The target is a peptide maturation system acyl carrier-related protein from Eubacteriales.

Target sequence: MQGDIEEKVFEIFRKYLFRDLTQCEDPFSESIFGEKIALLPAEAYFLLVKIEEEFSIKFSNDVVIERRFNYLKDIVEEIGKCLEK

Starting nanobody, numbered sequentially rather than by an antibody scheme: QVQLVESGGGLVQAGGSLRLSCAASGSIGSILSMGWYRQAPGKQRELVAAIAFTGGTKYADSVKGRFTISRDNAKNTVYLQMNSLKPGDTAVYYCNLHVYERGREYDYWGQGTQVTVSS

In silico complex, binder last:
Amino acid sequence: MQGDIEEKVFEIFRKYLFRDLTQCEDPFSESIFGEKIALLPAEAYFLLVKIEEEFSIKFSNDVVIERRFNYLKDIVEEIGKCLEK
Amino acid sequence: QVQLVESGGGLVQAGGSLRLSCAASGSIGSILSMGWYRQAPGKQRELVAAIAFTGGTKYADSVKGRFTISRDNAKNTVYLQMNSLKPGDTAVYYCNLHVYERGREYDYWGQGTQVTVSS
């Protein structure tokens, strides 16, 4: 179950990025760069670092290039994959 | 509108080196990564190297250890240092700009620069 991952991700956004994802009808279909979340690339990098710290994981070097670090659903999936290692 | 300016290609003997550069300018959305693809005659375009806004990289297996990608974020410029070149590296090298714009991820491409490695 990914519910704990999703909750921690929401807290990272609220606490460190000042975005309340509970305001989105379907936050996990959203791009972190899209109009509703609207991260700048520097903020997106900060998000990645905070996720690595909070979950004690390391994303693969190619996660962005492989288009797996944009939509929240894909980011949550990547976190889950890293935790299963 | 996005403009990509490539430079650094040419003819070089096997074992030699070249450095490619590509500068992006214009009205650009969120740059997710920049990189280089190559295409030899009769072959599909393939990734050579890319670098993301995180600093994360990806290399084709055939160039690992010989090629190094880097970027200058202040100039929106990506570089490819190509060492220990082989005849099999002969191709047109295309700069790629991977962006998020208007609800979608997009790729912009340079016009390409020829790299020819002679025996």

All structures and binding outcomes here are computed predictions, not laboratory measurements.

## Variant 1: Gly56Ala

Gly56, in the binder's CDR2, only grazes the target's Asn61 and Ile65. Predicted binding after Gly56Ala is far worse than that of the starting design, which remains the incumbent.

Alanine brushes the same residues just as lightly, so the contacts do not explain the loss. The loop may need a backbone conformation that only glycine adopts easily.

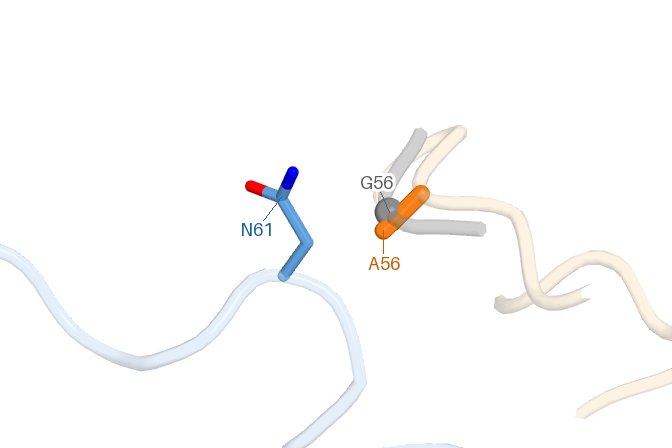
Gly56Ala beside target Asn61, with the old side chain gray, the new one orange and the target blue. The close-ups each come from a single predicted structure, whose polar contacts are dashed; the description keeps to bonds found in a majority of the models.

## Variant 2: Ala52Ile

Ala52 in CDR2 rests against Val64 and Ile65, a hydrophobic pair on a target helix. Placed in the incumbent, Ala52Ile shifts modelled binding sharply for the worse and is dropped.

Isoleucine keeps both partners and reaches target Asn61, but the interface rearranges. Binder Phe53 trades target Phe33 and Pro41 for Phe69, binder Tyr100 gains a hydrogen bond to the target's Gly34 backbone, and binder Lys58 loses its salt bridge to target Glu66. The extra bulk probably pushes CDR2 out of its seat.

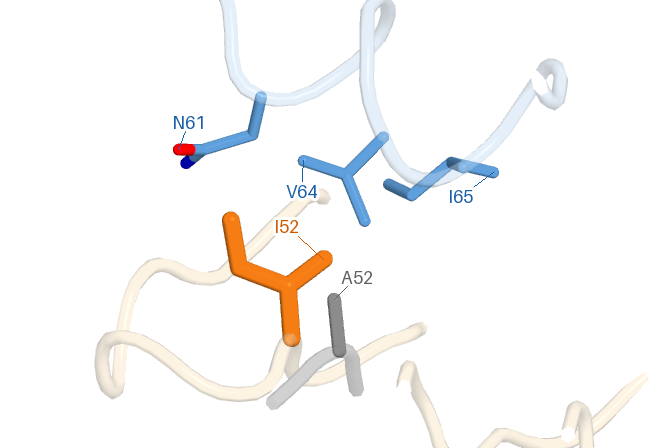
Ala52Ile with target Asn61, Val64 and Ile65.

## Variant 3: Ser30Asn and Glu101Arg

Ser30 in CDR1 lies against target Pro41, while Glu101 in CDR3 has no consistent partner. The variant with Ser30Asn and Glu101Arg is predicted to roughly preserve affinity, and the incumbent stays.

Asn30 still meets Pro41, and Arg101 finds no lasting contact. Either both changes are quiet or their effects cancel.

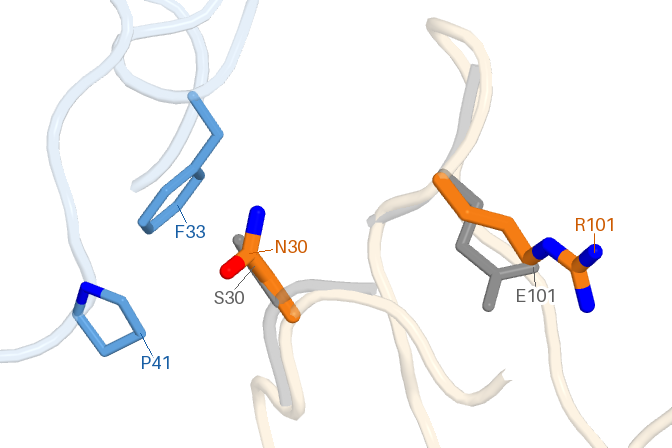
Ser30Asn and Glu101Arg, with target Phe33 and Pro41.

## Variant 4: Tyr100Thr and Asp107Asn

In CDR3, Tyr100 covers the target's Ser31, Phe33 and Gly34, and Asp107 forms a salt bridge with target Arg67. In silico, Tyr100Thr with Asp107Asn should lower affinity greatly, so neither is kept.

The binder can no longer be placed reliably on the target. Losing a broad aromatic surface or neutralizing half of an ion pair could each be responsible.

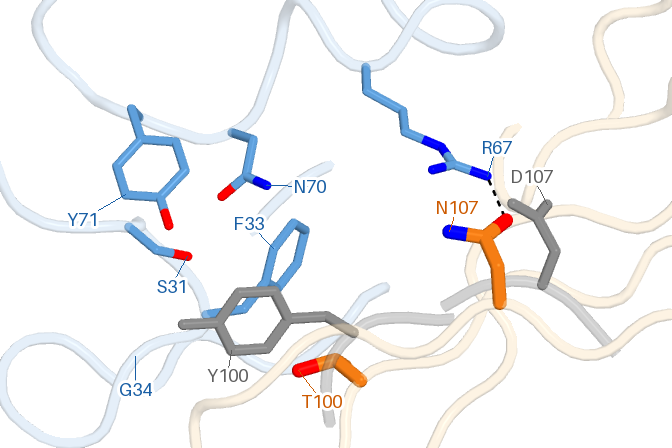
Tyr100Thr and Asp107Asn, with target Ser31, Phe33, Gly34, Arg67, Asn70 and Tyr71.

## Variant 5: Ser30Asn

Ser30Asn now comes alone, at the CDR1 position touching target Pro41. Predicted binding is better than that of the incumbent, and this variant takes its place.

Asparagine meets the same proline, so no new contact explains the gain, though the slightly longer polar side chain may fit more closely. The comparison also suggests that Glu101Arg cancels this benefit in variant 3, despite making no steady contact.

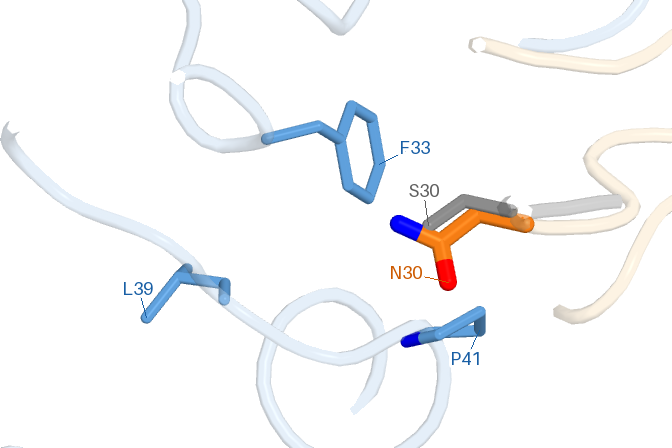
Ser30Asn with target Phe33, Leu39 and Pro41.

## Variant 6: Phe53Trp

Phe53 in CDR2 sits in a largely hydrophobic pocket formed by the target's Phe33, Pro41, Ala44, Tyr45 and Val64. Phe53Trp gives a strongly unfavorable shift in computed binding and is discarded.

No dependable binding geometry emerges. Tryptophan is still aromatic, so the likely problem is shape: its fused rings may need more room than the pocket offers.

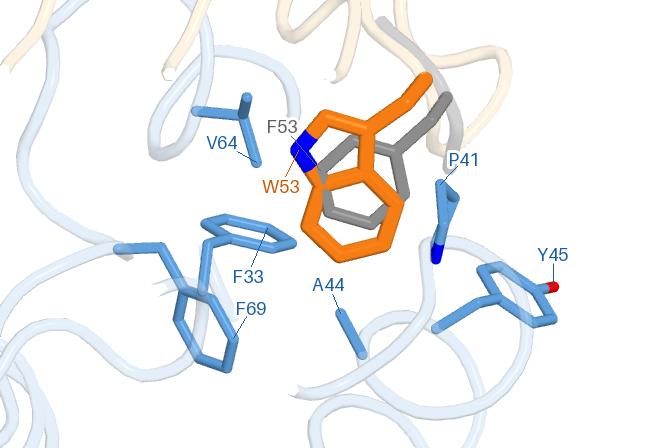
Phe53Trp among target Phe33, Pro41, Ala44, Tyr45, Val64 and Phe69.

## Variant 7: Asn30Tyr and Asp107Asn

Asn30Tyr enlarges the CDR1 residue on target Pro41, and Asp107Asn removes the CDR3 charge paired with target Arg67. The variant is predicted to be strongly affinity-lowering, and the incumbent stands.

Its placement is too uncertain to read contacts from. Sharing Asp107Asn with variant 4 casts suspicion on the lost charge, but the bulky tyrosine could also contribute.

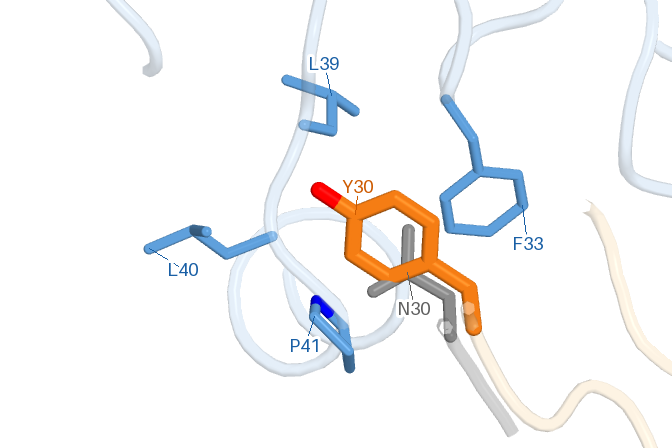
Asn30Tyr with target Phe33, Leu39, Leu40 and Pro41.

## Variant 8: Asp107Ile

Asp107Ile alone replaces the CDR3 carboxylate facing target Arg67 with a branched hydrocarbon. By computation, it should cut affinity steeply, and Asp107 stays.

The complex has no well-defined arrangement. With the position isolated, the loss can be assigned to this change, probably because isoleucine offers arginine neither a countercharge nor a side-chain hydrogen bond.

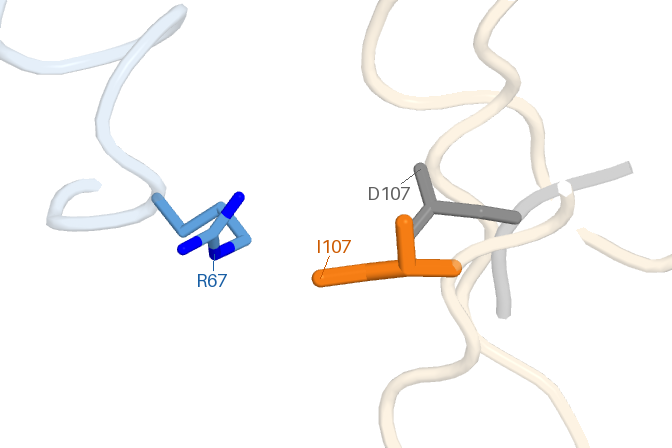
Asp107Ile with target Arg67.

## Variant 9: Leu32Phe and Gly103Ile

Leu32 in CDR1 leans on target Phe33, and Gly103 in CDR3 just skims target Tyr71. After Leu32Phe and Gly103Ile, modelled binding is far worse than the incumbent's, and both are set aside.

There is no trustworthy structure to inspect. Both changes add bulk, and the second also restricts the backbone, so crowding at either site or a distorted CDR3 is plausible.

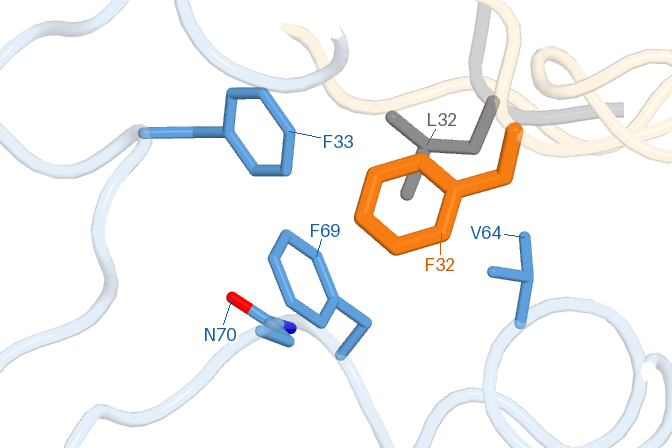
Leu32Phe with target Phe33, Val64, Phe69 and Asn70.

## Variant 10: Ala52Ser and Phe53Tyr

Ala52Ser and Phe53Tyr each add a hydroxyl to CDR2, where Ala52 touches target Val64 and Ile65 and Phe53 fills the hydrophobic pocket. Together they shift predicted binding favorably, and the variant becomes the incumbent, with Asn30 retained.

Ser52 keeps Val64 but gives up Ile65, while Tyr53 retains the target's Phe33, Pro41, Ala44, Tyr45 and Val64. Staying small at 52 and keeping a single ring at 53 probably preserves the fit. The contacts do not explain the gain, however, and neither change can be credited alone.

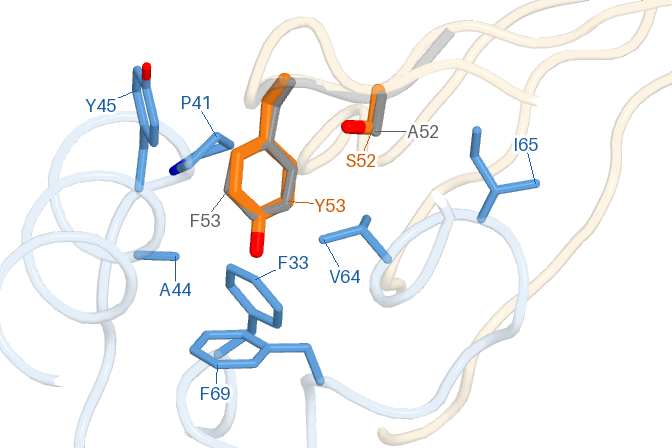
Ala52Ser and Phe53Tyr, with target Phe33, Pro41, Ala44, Tyr45, Val64, Ile65 and Phe69.

## Variant 11: Asn30Val and His98Asp

Asn30 in CDR1 contacts target Pro41, and His98 in CDR3 lies against target Arg67. The combination of Asn30Val and His98Asp is computed to be severely affinity-lowering and is not carried forward.

The binder finds no convincing seat. An acid near arginine might look attractive, but binder Asp107 already supplies one, and aspartate lacks histidine's flat packing surface. The branched, nonpolar valine may equally be at fault.

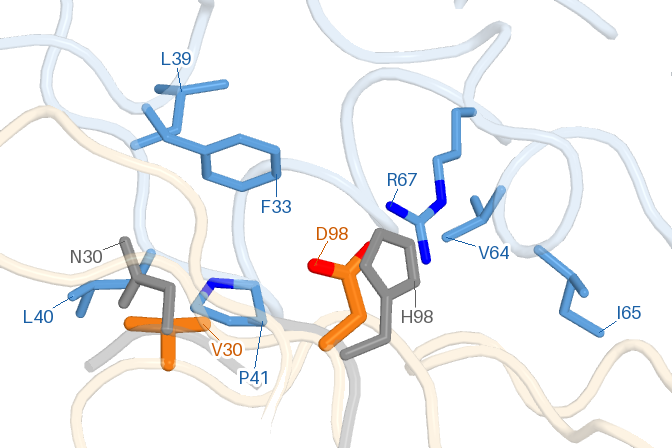
Asn30Val and His98Asp laid onto the earlier design's pose, with target residues including Pro41 and Arg67.

## Variant 12: Thr54Ser and Asp107Ser

Thr54 in CDR2 rests on target Tyr45, and Asp107 in CDR3 pairs with target Arg67. In silico, Thr54Ser with Asp107Ser should weaken binding greatly, leaving the incumbent in place.

The new contacts cannot be assigned with confidence. Serine cannot form the salt bridge, which fits the earlier losses at 107, although removing threonine's methyl may cost some packing too.

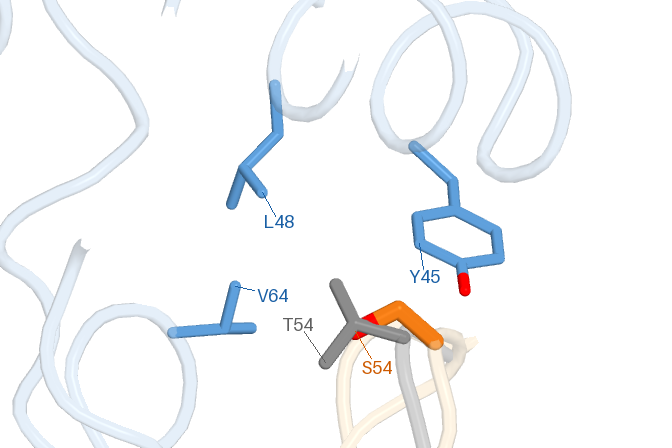
Thr54Ser laid onto the earlier design's pose, with target Tyr45, Leu48 and Val64.

## Variant 13: Tyr106Val

Tyr106 lies in CDR3 between two contacting residues but has no regular target partner itself. Predicted binding after Tyr106Val is about on par with that of the incumbent, which is retained.

Valine does not engage the target either. This side chain probably points away from the interface, which would explain why the ring can go at little cost.

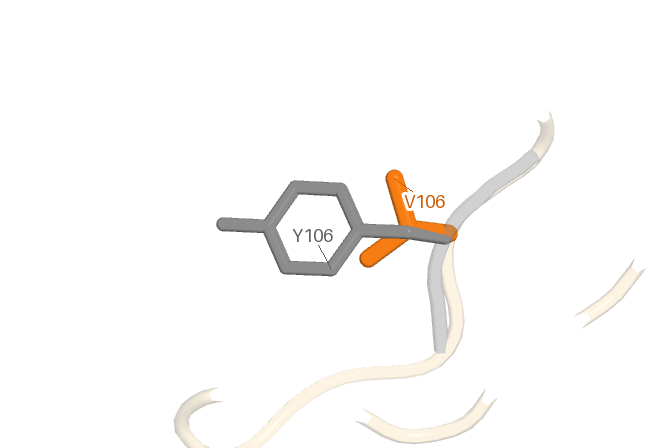
Tyr106Val, with no target residue near enough to be drawn.

## Variant 14: Tyr53Arg and Thr54Ser

In CDR2, Tyr53 occupies the pocket lined by target Phe33, Pro41, Ala44, Tyr45 and Val64, and Thr54 also touches Tyr45. Placing Tyr53Arg and Thr54Ser in the incumbent shifts expected binding heavily for the worse, and both are dropped.

The prediction settles on no clear complex. Burying a flexible, charged side chain among nonpolar residues is the likelier cause, but Thr54Ser is not tested alone.

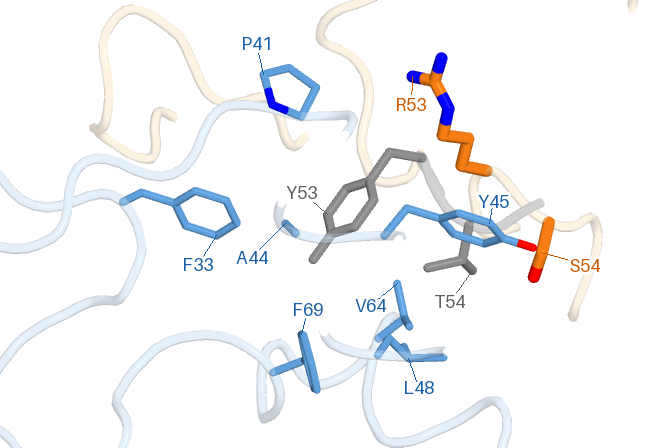
Tyr53Arg and Thr54Ser, with target residues including Phe33, Pro41, Ala44, Tyr45 and Val64.

## Variant 15: Ser52Tyr and Glu105Asn

Ser52 in CDR2 touches target Val64. Glu105 in CDR3 lies along the target's Arg67 and Asn70, hydrogen bonding to the latter. The variant with Ser52Tyr and Glu105Asn is predicted to be strongly affinity-lowering and is not adopted.

Its docking is unresolved. Tyrosine may overfill position 52, as isoleucine appears to, while the shorter, neutral Asn105 could lose both reach and attraction to Arg67.

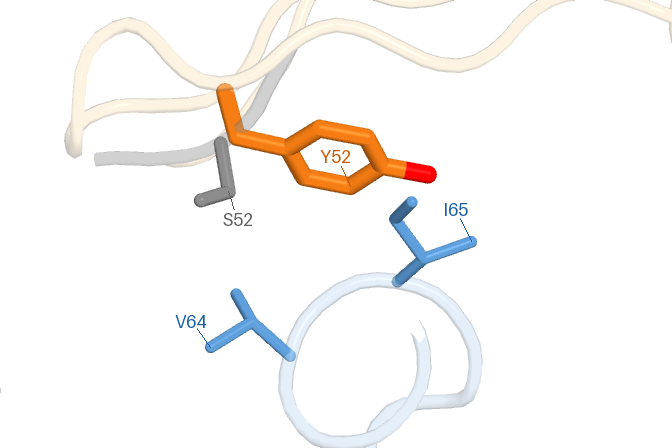
Ser52Tyr with target Val64 and Ile65.

## Variant 16: Tyr53Arg and Asp107Glu

Tyr53Arg replaces the CDR2 ring in the hydrophobic pocket, and Asp107Glu lengthens the CDR3 acid paired with target Arg67. By computation, the pair should reduce affinity drastically, and the incumbent holds.

Again no reliable binding mode appears. Arginine at 53 is the suspect shared with variant 14. Glutamate keeps the charge but may misplace it, so whether it could serve at 107 remains open.

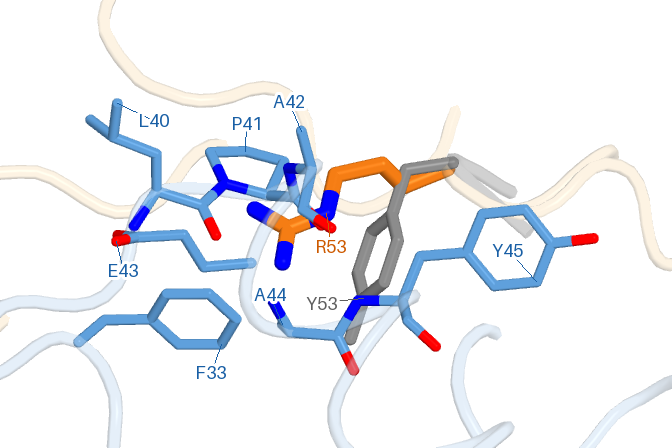
Tyr53Arg laid onto the earlier design's pose, with target Phe33 and Leu40 through Tyr45.

## The resulting design

The best design overall is variant 10, which carries Ser30Asn, Ala52Ser and Phe53Tyr. Its predicted binding is far better than the starting nanobody's, and its interface is modelled with confidence.

Final sequence: QVQLVESGGGLVQAGGSLRLSCAASGSIGNILSMGWYRQAPGKQRELVAAISYTGGTKYADSVKGRFTISRDNAKNTVYLQMNSLKPGDTAVYYCNLHVYERGREYDYWGQGTQVTVSS

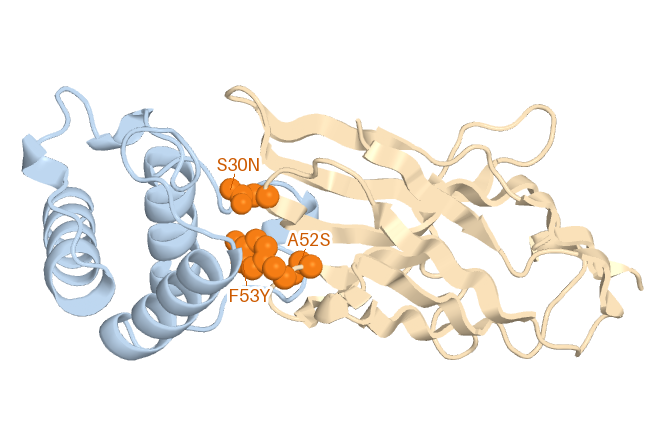
The whole final complex, with the target pale blue, the binder pale orange and the side chains that differ from the start as orange spheres.

## What this target wants from a binder

The predictions favor a single aromatic ring at binder position 53, seated among the target's Phe33, Pro41, Ala44, Tyr45 and Val64, with a small neighbor at 52 against Val64. Tyr53 with Ser52 is the best pairing tried. Asparagine is favored at binder position 30, on target Pro41, and glycine at 56. The binder's Leu32, Ala50 and Thr54 complete the packing on target Phe33, Ile65 and Tyr45, respectively.

The polar side of the interface centers on target Arg67. The predictions favor aspartate at binder position 107 for the salt bridge, with binder His98 and Glu105 alongside. In the final model, binder Glu105 also hydrogen bonds to target Asn70, the binder's Gly103 backbone bonds to target Tyr71, and binder Lys58 pairs with target Glu66. Binder Tyr100 spreads over the target's Ser31, Phe33, Gly34 and Asn70. These supporting contacts are not tested individually.

The clearest things to avoid are added bulk at binder positions 52 and 56, tryptophan at 53 and loss of the acid at 107. Arginine at 53 also looks unfavorable, though it appears only in paired changes. Overall, the predictions favor modest polar additions that leave the pocket packing and the Arg67 salt bridge intact.